Nanobody mutations at a helical face of a bacterial sulfurtransferase

The surface that the nanobody covers on its target, a sulfurtransferase from Gammaproteobacteria, is mostly helical. One helix supplies several glutamates, interspersed with hydrophobic side chains, a serine and an arginine, and it is flanked by a neighboring helix and a loop. Every effect on binding described here, like every structure, comes from computation and has not been measured.

The target sequence is: MVSDDVLADLCDENGFLIQAEEWSDDIAEAFAAQEGITLTEAHWELLSLLREYFAAFGDSPANRALVNYTKQQLGTGKGNSIYLMGLFPGSPARVGSRIAGLPKPKNCL

The starting nanobody is: EVQLVESGGGLVQTGDSLRLSCAASGSISYFLYMAWFRQAPGKQRELVARVWFSGNTDYADFAKVRFTISRDTAKQTVYLQMSSLRPEDTAVYYCAVEKGGREYWGQGTQVTVSS

Backbone model:
């Protein structure tokens, strides 16, 4: 498991990965552990979708965009705020993007 | 670890069809994409088609009409259906999968299209 000290050396002041090429499953699991999250298949599904979003649009999604994209790709049962906050508490866009090794979403505090 | 094995290549004639298969070993349940690339002698390797985790697809311009990428999630297999083959399609075709920030590659399968 990647230690907190090693992870901190890879991150900016907001705790986001600086160099995208450093991302790996081990890095994702380390970020998740700091957020108090154990990654399940449901989490990995959303992490894959977040990374796909970034590849397509060049930005990390804000919460509304993430909900809409999840609804479009995975249906209304998963494309809603309750489901997403259950997986990534607080701010799904911020927490999810961090764990996915993506930049901090715009207008996300 | 992910290991990829391509099959289905061979020598065919102009106008023929060919179906390439690529089977992945190991778990790819959270992959980002599965893709086909090709490399002709003296040319750079180029994307042919890609299928994302969501099922969305991308095609190179030369492939949009004549080639179809698909996948069988249960078998962890990606396919490339190639039709109306031309001599310029002659290349080594490579399977690729992106998982966990890493890109895994097969050894490639030769497709040769004679006139």
């Amino acid at each position: 498991m990647v230690s907190d000290d090693v992870l901190a050396d890879l991150c900016d002041e907001n705790g986001f990965l600086i160099q995208a090429e450093e991302w790996s499953d081990d890095i994702a699991e380390a970020f998740a552990a700091q957020e108090g999250i154990t990654l399940t298949e449901a989490h990995w599904e959303l992490l894959s979708l977040l990374r796909e979003y970034f590849a397509a649009f060049g930005d990390s999604p804000a919460n509304r965009a993430l909900v809409n994209y999840t609804k479009q790709q995975l249906g209304t049962g998963k494309g809603n705020s309750i489901y997403l906050m259950g997986l990534f508490p607080g701010s799904p866009a911020r927490v999810g993007s961090r764990i996915a090794g993506l930049p901090k979403p715009k207008n996300c505090l | 670890e992910v290991q990829l094995v391509e099959s289905g290549g061979g020598l065919v004639q102009t106008g023929d069809s060919l179906r390439l298969s690529c089977a992945a070993s190991g778990s790819i349940s959270y992959f980002l994409y599965m893709a086909w690339f090709r490399q002709a002698p003296g040319k750079q390797r180029e994307l042919v088609a890609r299928v994302w985790f969501s099922g969305n697809t991308d095609y190179a311009d030369f492939a949009k009409v004549r080639f179809t990428i698909s996948r069988d999630t249960a078998k962890q297999t990606v396919y490339l259906q190639m039709s109306s083959l031309r001599p310029e399609d002659t290349a080594v075709y490579y399977c690729a999968v992106e998982k966990g920030g890493r890109e895994y590659w097969g050894q490639g399968t030769q497709v040769t299209v004679s006139s």

Residues are numbered sequentially along each chain, without an antibody numbering scheme. In the starting model, the binder's CDR1 places Y30 against target D25 and W44, and L32 against target R51 and E52. In CDR2, W52 covers target E52 and A55, F53 rests on target E45 and S48, and S54 and N56 form hydrogen bonds at the patch made by target E52 and Q73. Each round mutates the best design so far and is judged against it.

The first round, S29→T, leaves predicted binding essentially unchanged. This CDR1 serine only brushes target E41, and threonine makes no lasting contact, so there seems to be little to gain or lose. The starting design is retained.

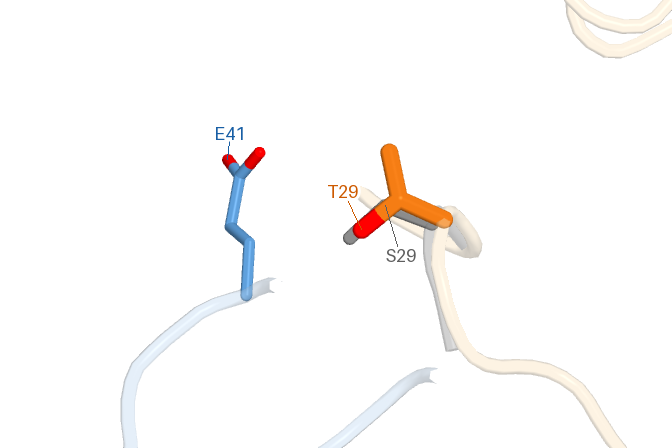
S29→T near target E41, with the old side chain in gray, the new one in orange and target residues in blue. Dashes in these pictures mark polar contacts in a single prediction; the description keeps to bonds found in a majority of the models.

In round 2, W52→L + F53→I + S54→F is predicted to impair binding severely. L52 keeps the tryptophan's contact with target E52 but no longer reaches A55, and I53 lies against target E52 instead of E45 and S48. F54 adds contact with target L49 and L74, but lacks the serine hydroxyl that bonded to E52, and binder N56 loses its hydrogen bonds to target E52 and Q73. The added hydrophobic contact may not pay for the lost polar network, although no single mutation can be blamed.

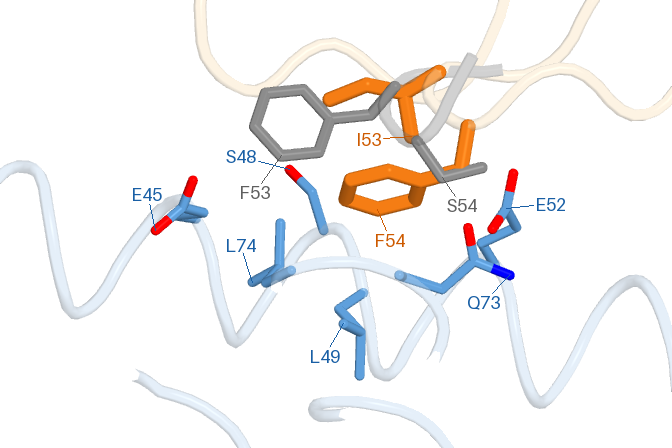
S54→F and F53→I with target E45, S48, L49, E52, Q73 and L74.

Round 3 tries G100→E, which scores far below the starting design. This CDR3 glycine lies lightly against target W23, S24 and D25, and the variant cannot be placed reliably on the target. A side chain may not fit here, and a carboxylate could also be repelled by target D25.

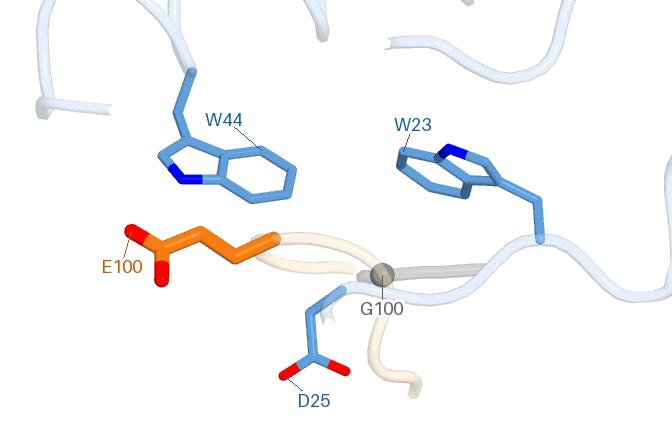
G100→E beside target W23, D25 and W44.

F53→I alone, in round 4, is predicted to improve binding. Isoleucine keeps the phenylalanine's contacts with target E45 and S48 and adds one with L49. A compact, branched side chain plausibly fits this stretch of helix better than a flat ring does. The variant becomes the best design so far.

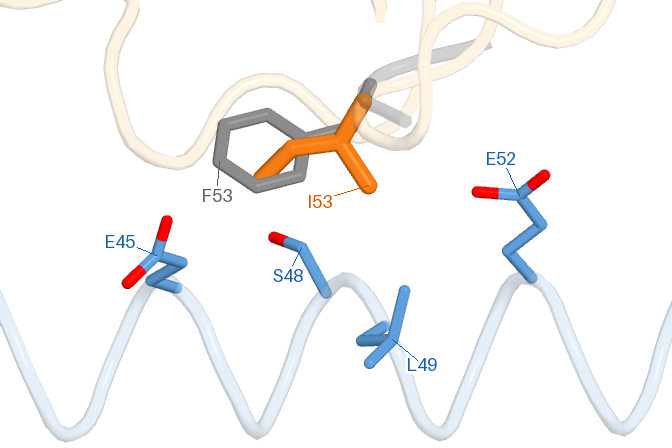
F53→I against target E45, S48, L49 and E52.

Round 5 combines S27→N + Y30→M + F31→Y in CDR1 and is computed to be strongly unfavorable. N27 gains a hydrogen bond to target E41, where serine had no persistent contact. M30 touches target E41 and W44 as the tyrosine did, with a backbone hydrogen bond to S48, and residue 31 still only grazes target S48. These contacts do not explain the loss.

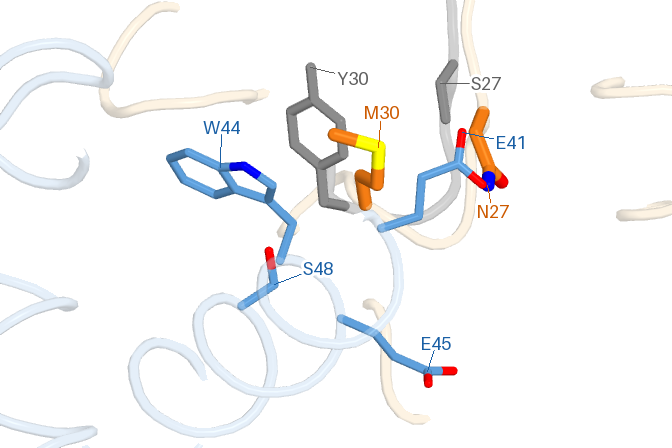
Y30→M and S27→N with target E41, W44, E45 and S48.

With L32→I in round 6, the nanobody is predicted to bind worse. Leucine lies against target R51 and E52, whereas isoleucine meets S48 and R51. Moving the branch closer to the backbone appears to trade away a useful contact with target E52, and leucine is kept.

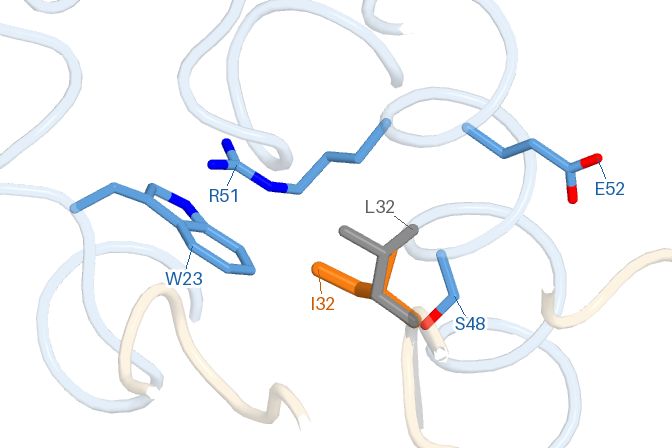
L32→I among target W23, S48, R51 and E52.

In round 7, S29→Y + W52→K + G100→I is predicted to destabilize the complex greatly. In the best design so far, S29 hydrogen-bonds to target E41, W52 covers target E52 and A55, and G100 skims the loop around target W23. The variant has no dependable binding geometry, so the loss of the aromatic ring cannot be separated from the bulk added at the other positions.

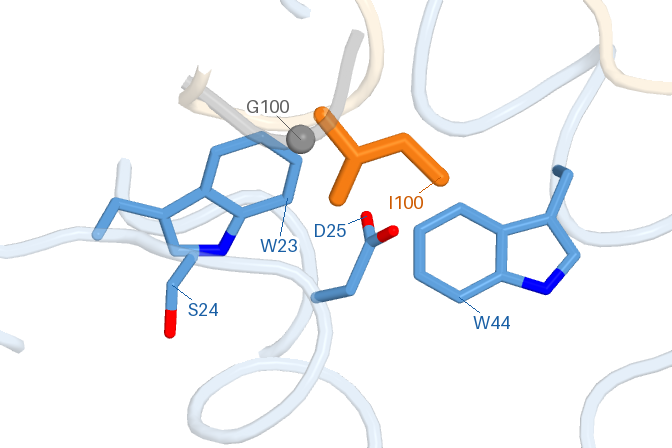
G100→I near target W23, S24, D25 and W44, with the variant laid onto the earlier design's pose.

Round 8, I28→A + Y30→V, scores above the best design so far. A28 lightly touches target E41, which isoleucine did not steadily reach, and V30 keeps the tyrosine's contact with target W44 while giving up E41. A small hydrophobic group seems sufficient against the tryptophan, although the gain belongs to the pair. Both mutations are carried forward with I53.

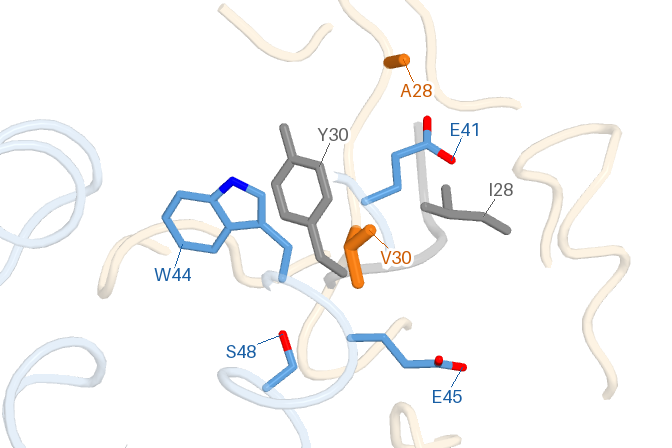
Y30→V and I28→A with target E41, W44, E45 and S48.

F31→M + S54→T, in round 9, is predicted to bind much worse. M31 loses the phenylalanine's faint contact with target S48. T54 still hydrogen-bonds to target E52 and touches Q73, but the backbone hydrogen bond to E52 disappears, and neighboring I53 loses target L49 and E52. The extra methyl group may displace CDR2, though the methionine could also contribute.

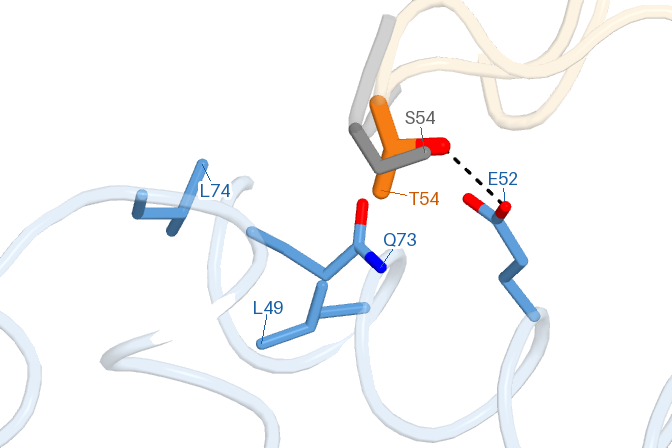
S54→T with target L49, E52, Q73 and L74.

Round 10 introduces V30→S + N56→M + G100→M and is computed to be highly unfavorable. The model no longer settles on a binding mode. Serine removes hydrophobic surface that faced target W44, M56 cannot reproduce the amide's hydrogen bonds to target E52 and Q73, and M100 adds bulk near target D25. Any of these could be responsible.

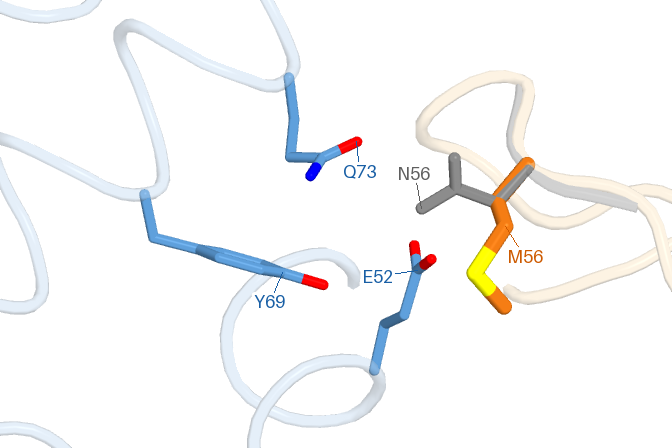
N56→M near target E52, Y69 and Q73, with the variant laid onto the earlier design's pose.

In round 11, W52→Y + G101→F scores far below the best design so far. The tryptophan covered target E52 and A55, and the CDR3 glycine made glancing contact with target W23 and R51. The variant's placement is uncertain, so it remains open whether the smaller ring at 52 or the new ring at 101 is the problem.

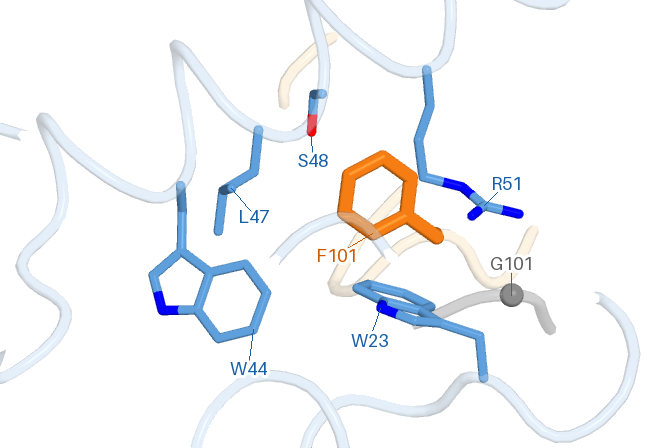
G101→F with target W23, W44, L47, S48 and R51.

The pair I53→P + K99→Q of round 12 is predicted to impair binding greatly. Beforehand, I53 lies against target S48, L49 and E52, and K99 in CDR3 forms a salt bridge with target D25. No trustworthy complex emerges for the variant. Proline restricts the loop backbone and glutamine removes the positive charge, and either could plausibly matter.

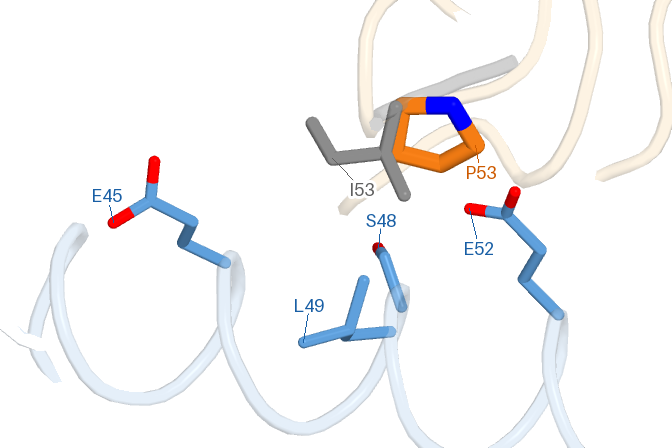
I53→P beside target E45, S48, L49 and E52.

Round 13, S29→T + G100→F, is predicted to destabilize the complex severely, and the nanobody's position becomes ill defined. S29 has no stable target contact at this stage, and threonine there was neutral in the first round. Suspicion therefore falls on the phenylalanine, which may crowd target W23, S24 and D25, where glycine just touched.

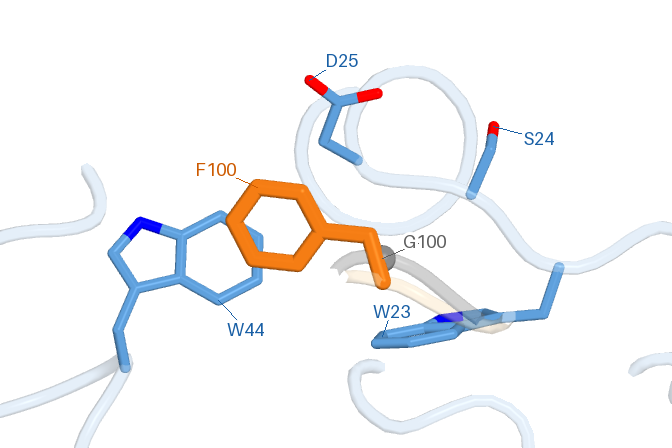
G100→F with target W23, S24, D25 and W44.

In round 14, A28→Y + L32→R + I53→V is predicted to bind far worse, with no reliable docking arrangement. Tyrosine enlarges a residue that only brushed target E41, arginine brings a positive charge to where leucine touched target R51, and valine shortens the side chain that reached target L49. Charge repulsion and poorer fit are both possible causes.

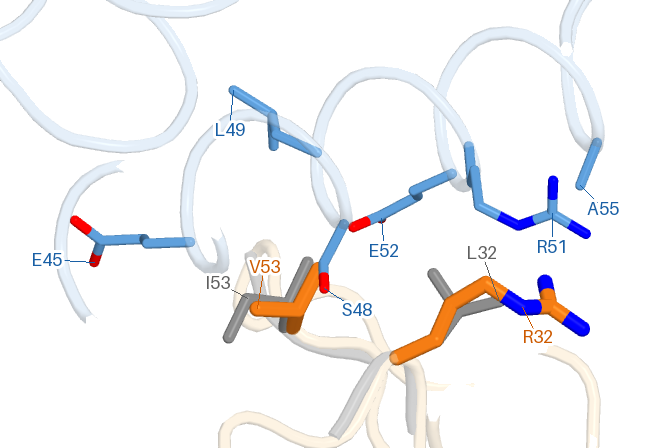
I53→V and L32→R with target E45, S48, L49, R51, E52 and A55, the variant laid onto the earlier design's pose.

Round 15 makes L32→F + S54→L + N56→L, which is computed to be very unfavorable. Although the new contacts cannot be read with confidence, leucines cannot supply the side-chain hydrogen bonds that S54 and N56 made at target E52 and Q73. The ring at 32 may also be too large for the space by target S48, R51 and E52.

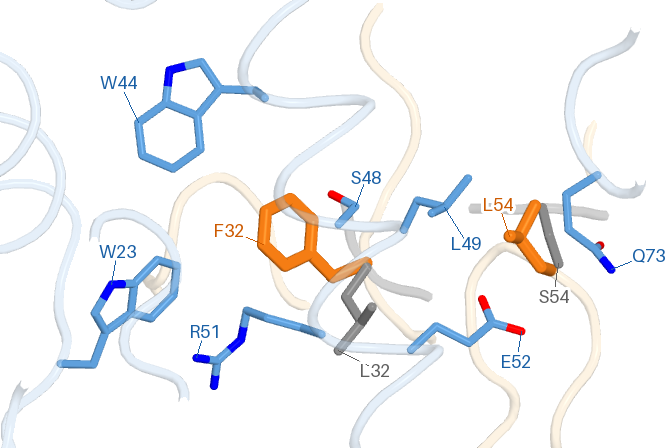
S54→L and L32→F with target W23, W44, S48, L49, R51, E52 and Q73.

F31→L + S54→D, in round 16, also scores far below the best design so far and leaves the binding mode unresolved. Aspartate puts a negative charge where serine hydrogen-bonded to target E52, so repulsion is a likely contributor. F31 hardly touches target S48, but it could support the shape of CDR1, and its share is unknown.

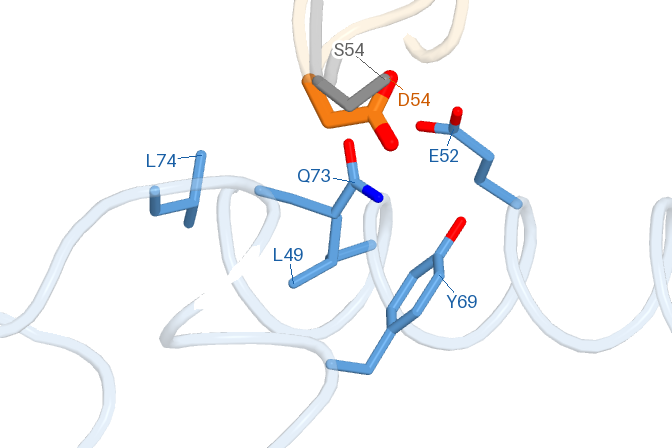
S54→D near target L49, E52, Y69, Q73 and L74, with the variant laid onto the earlier design's pose.

Round 17 applies L32→I to the design that now carries A28 and V30, and it is predicted to impair binding severely. Leucine here touches target S48, R51 and E52, while the isoleucine variant has no well-defined position on the target. The penalty exceeds that of round 6, suggesting that the effect depends on the surrounding residues.

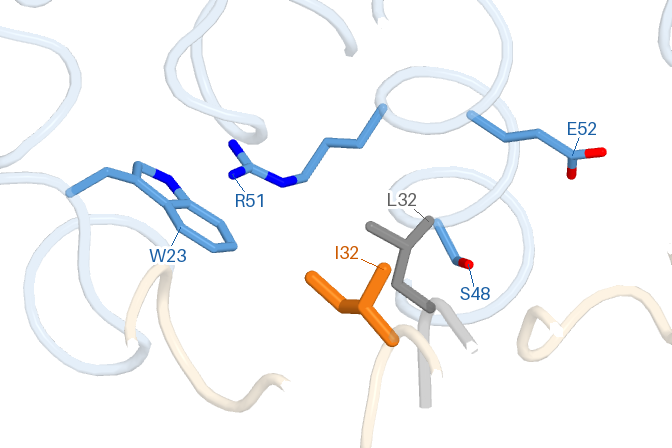
L32→I with target W23, S48, R51 and E52.

In round 18, the reversions A28→I + I53→F are predicted to bind much worse. I28 loses alanine's slight contact with target E41, and F53 returns to target E45 and S48, giving up L49 and E52. Binder E98 gains a salt bridge with target R51, which does not rescue the design. The result agrees with the preference for isoleucine at 53 in round 4.

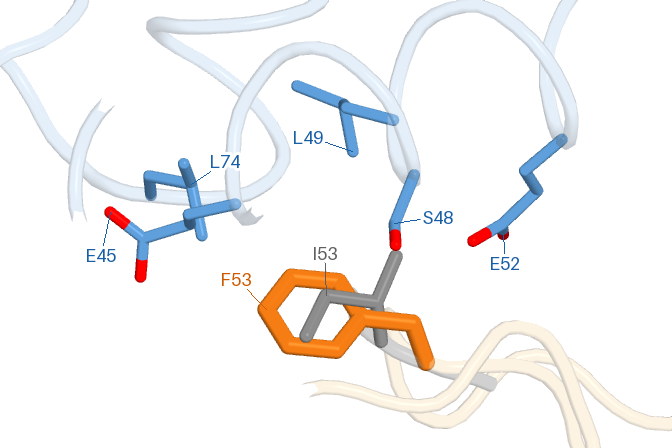
I53→F with target E45, S48, L49, E52 and L74.

Round 19, A28→I + L32→I + E98→D, is predicted to improve binding, and the mutations are kept. I28 brushes target E41 as alanine did. I32 keeps target S48 and R51 and exchanges E52 for W23. In CDR3, D98 loses the glutamate's marginal contact with target R51, while G100 gains a backbone-to-backbone hydrogen bond with target D25. Since L32→I alone was unfavorable in both backgrounds, the gain seems to depend on the combination. The shorter aspartate may let CDR3 settle against the target, but it was never tested alone.

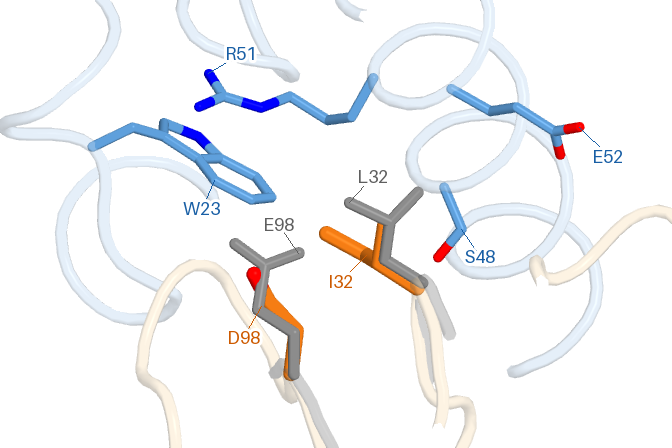
L32→I and E98→D with target W23, S48, R51 and E52.

This variant is the best design overall. It differs from the start by Y30→V + L32→I + F53→I + E98→D, is predicted to bind far better, and has a confidently modelled interface.

Its sequence is: EVQLVESGGGLVQTGDSLRLSCAASGSISVFIYMAWFRQAPGKQRELVARVWISGNTDYADFAKVRFTISRDTAKQTVYLQMSSLRPEDTAVYYCAVDKGGREYWGQGTQVTVSS

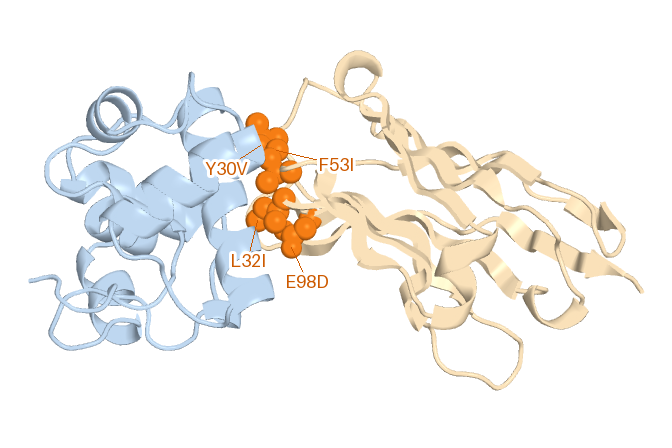
The final complex, with the target in pale blue, the binder in pale orange and the side chains that differ from the start as orange spheres.

On this target, the predictions favor modest aliphatic side chains along the main helix. Binder V30 meets target E41 and W44, and I53 meets target S48, L49 and E52, the latter being the only improvement shown by a lone mutation. Position 32 also suits an aliphatic residue against target S48 and R51, with isoleucine favored only alongside I28 and D98, and leucine preferred in the other backgrounds tested. Binder W52 supplies a broad ring over target E52 and A55. Next to it, small polar S54 and N56 anchor CDR2 at target E52 and Q73, and glycine at 100 lets the CDR3 backbone bond to target D25.

The predictions disfavor a side chain at binder position 100, a return to phenylalanine at 53, and bulk or negative charge at 54. Every variant that replaced W52, S54 or N56 scores far lower, although each carried other mutations as well. Adding a hydrogen bond or salt bridge is not enough in these models, which favor close fit with the polar network around target E52 left intact.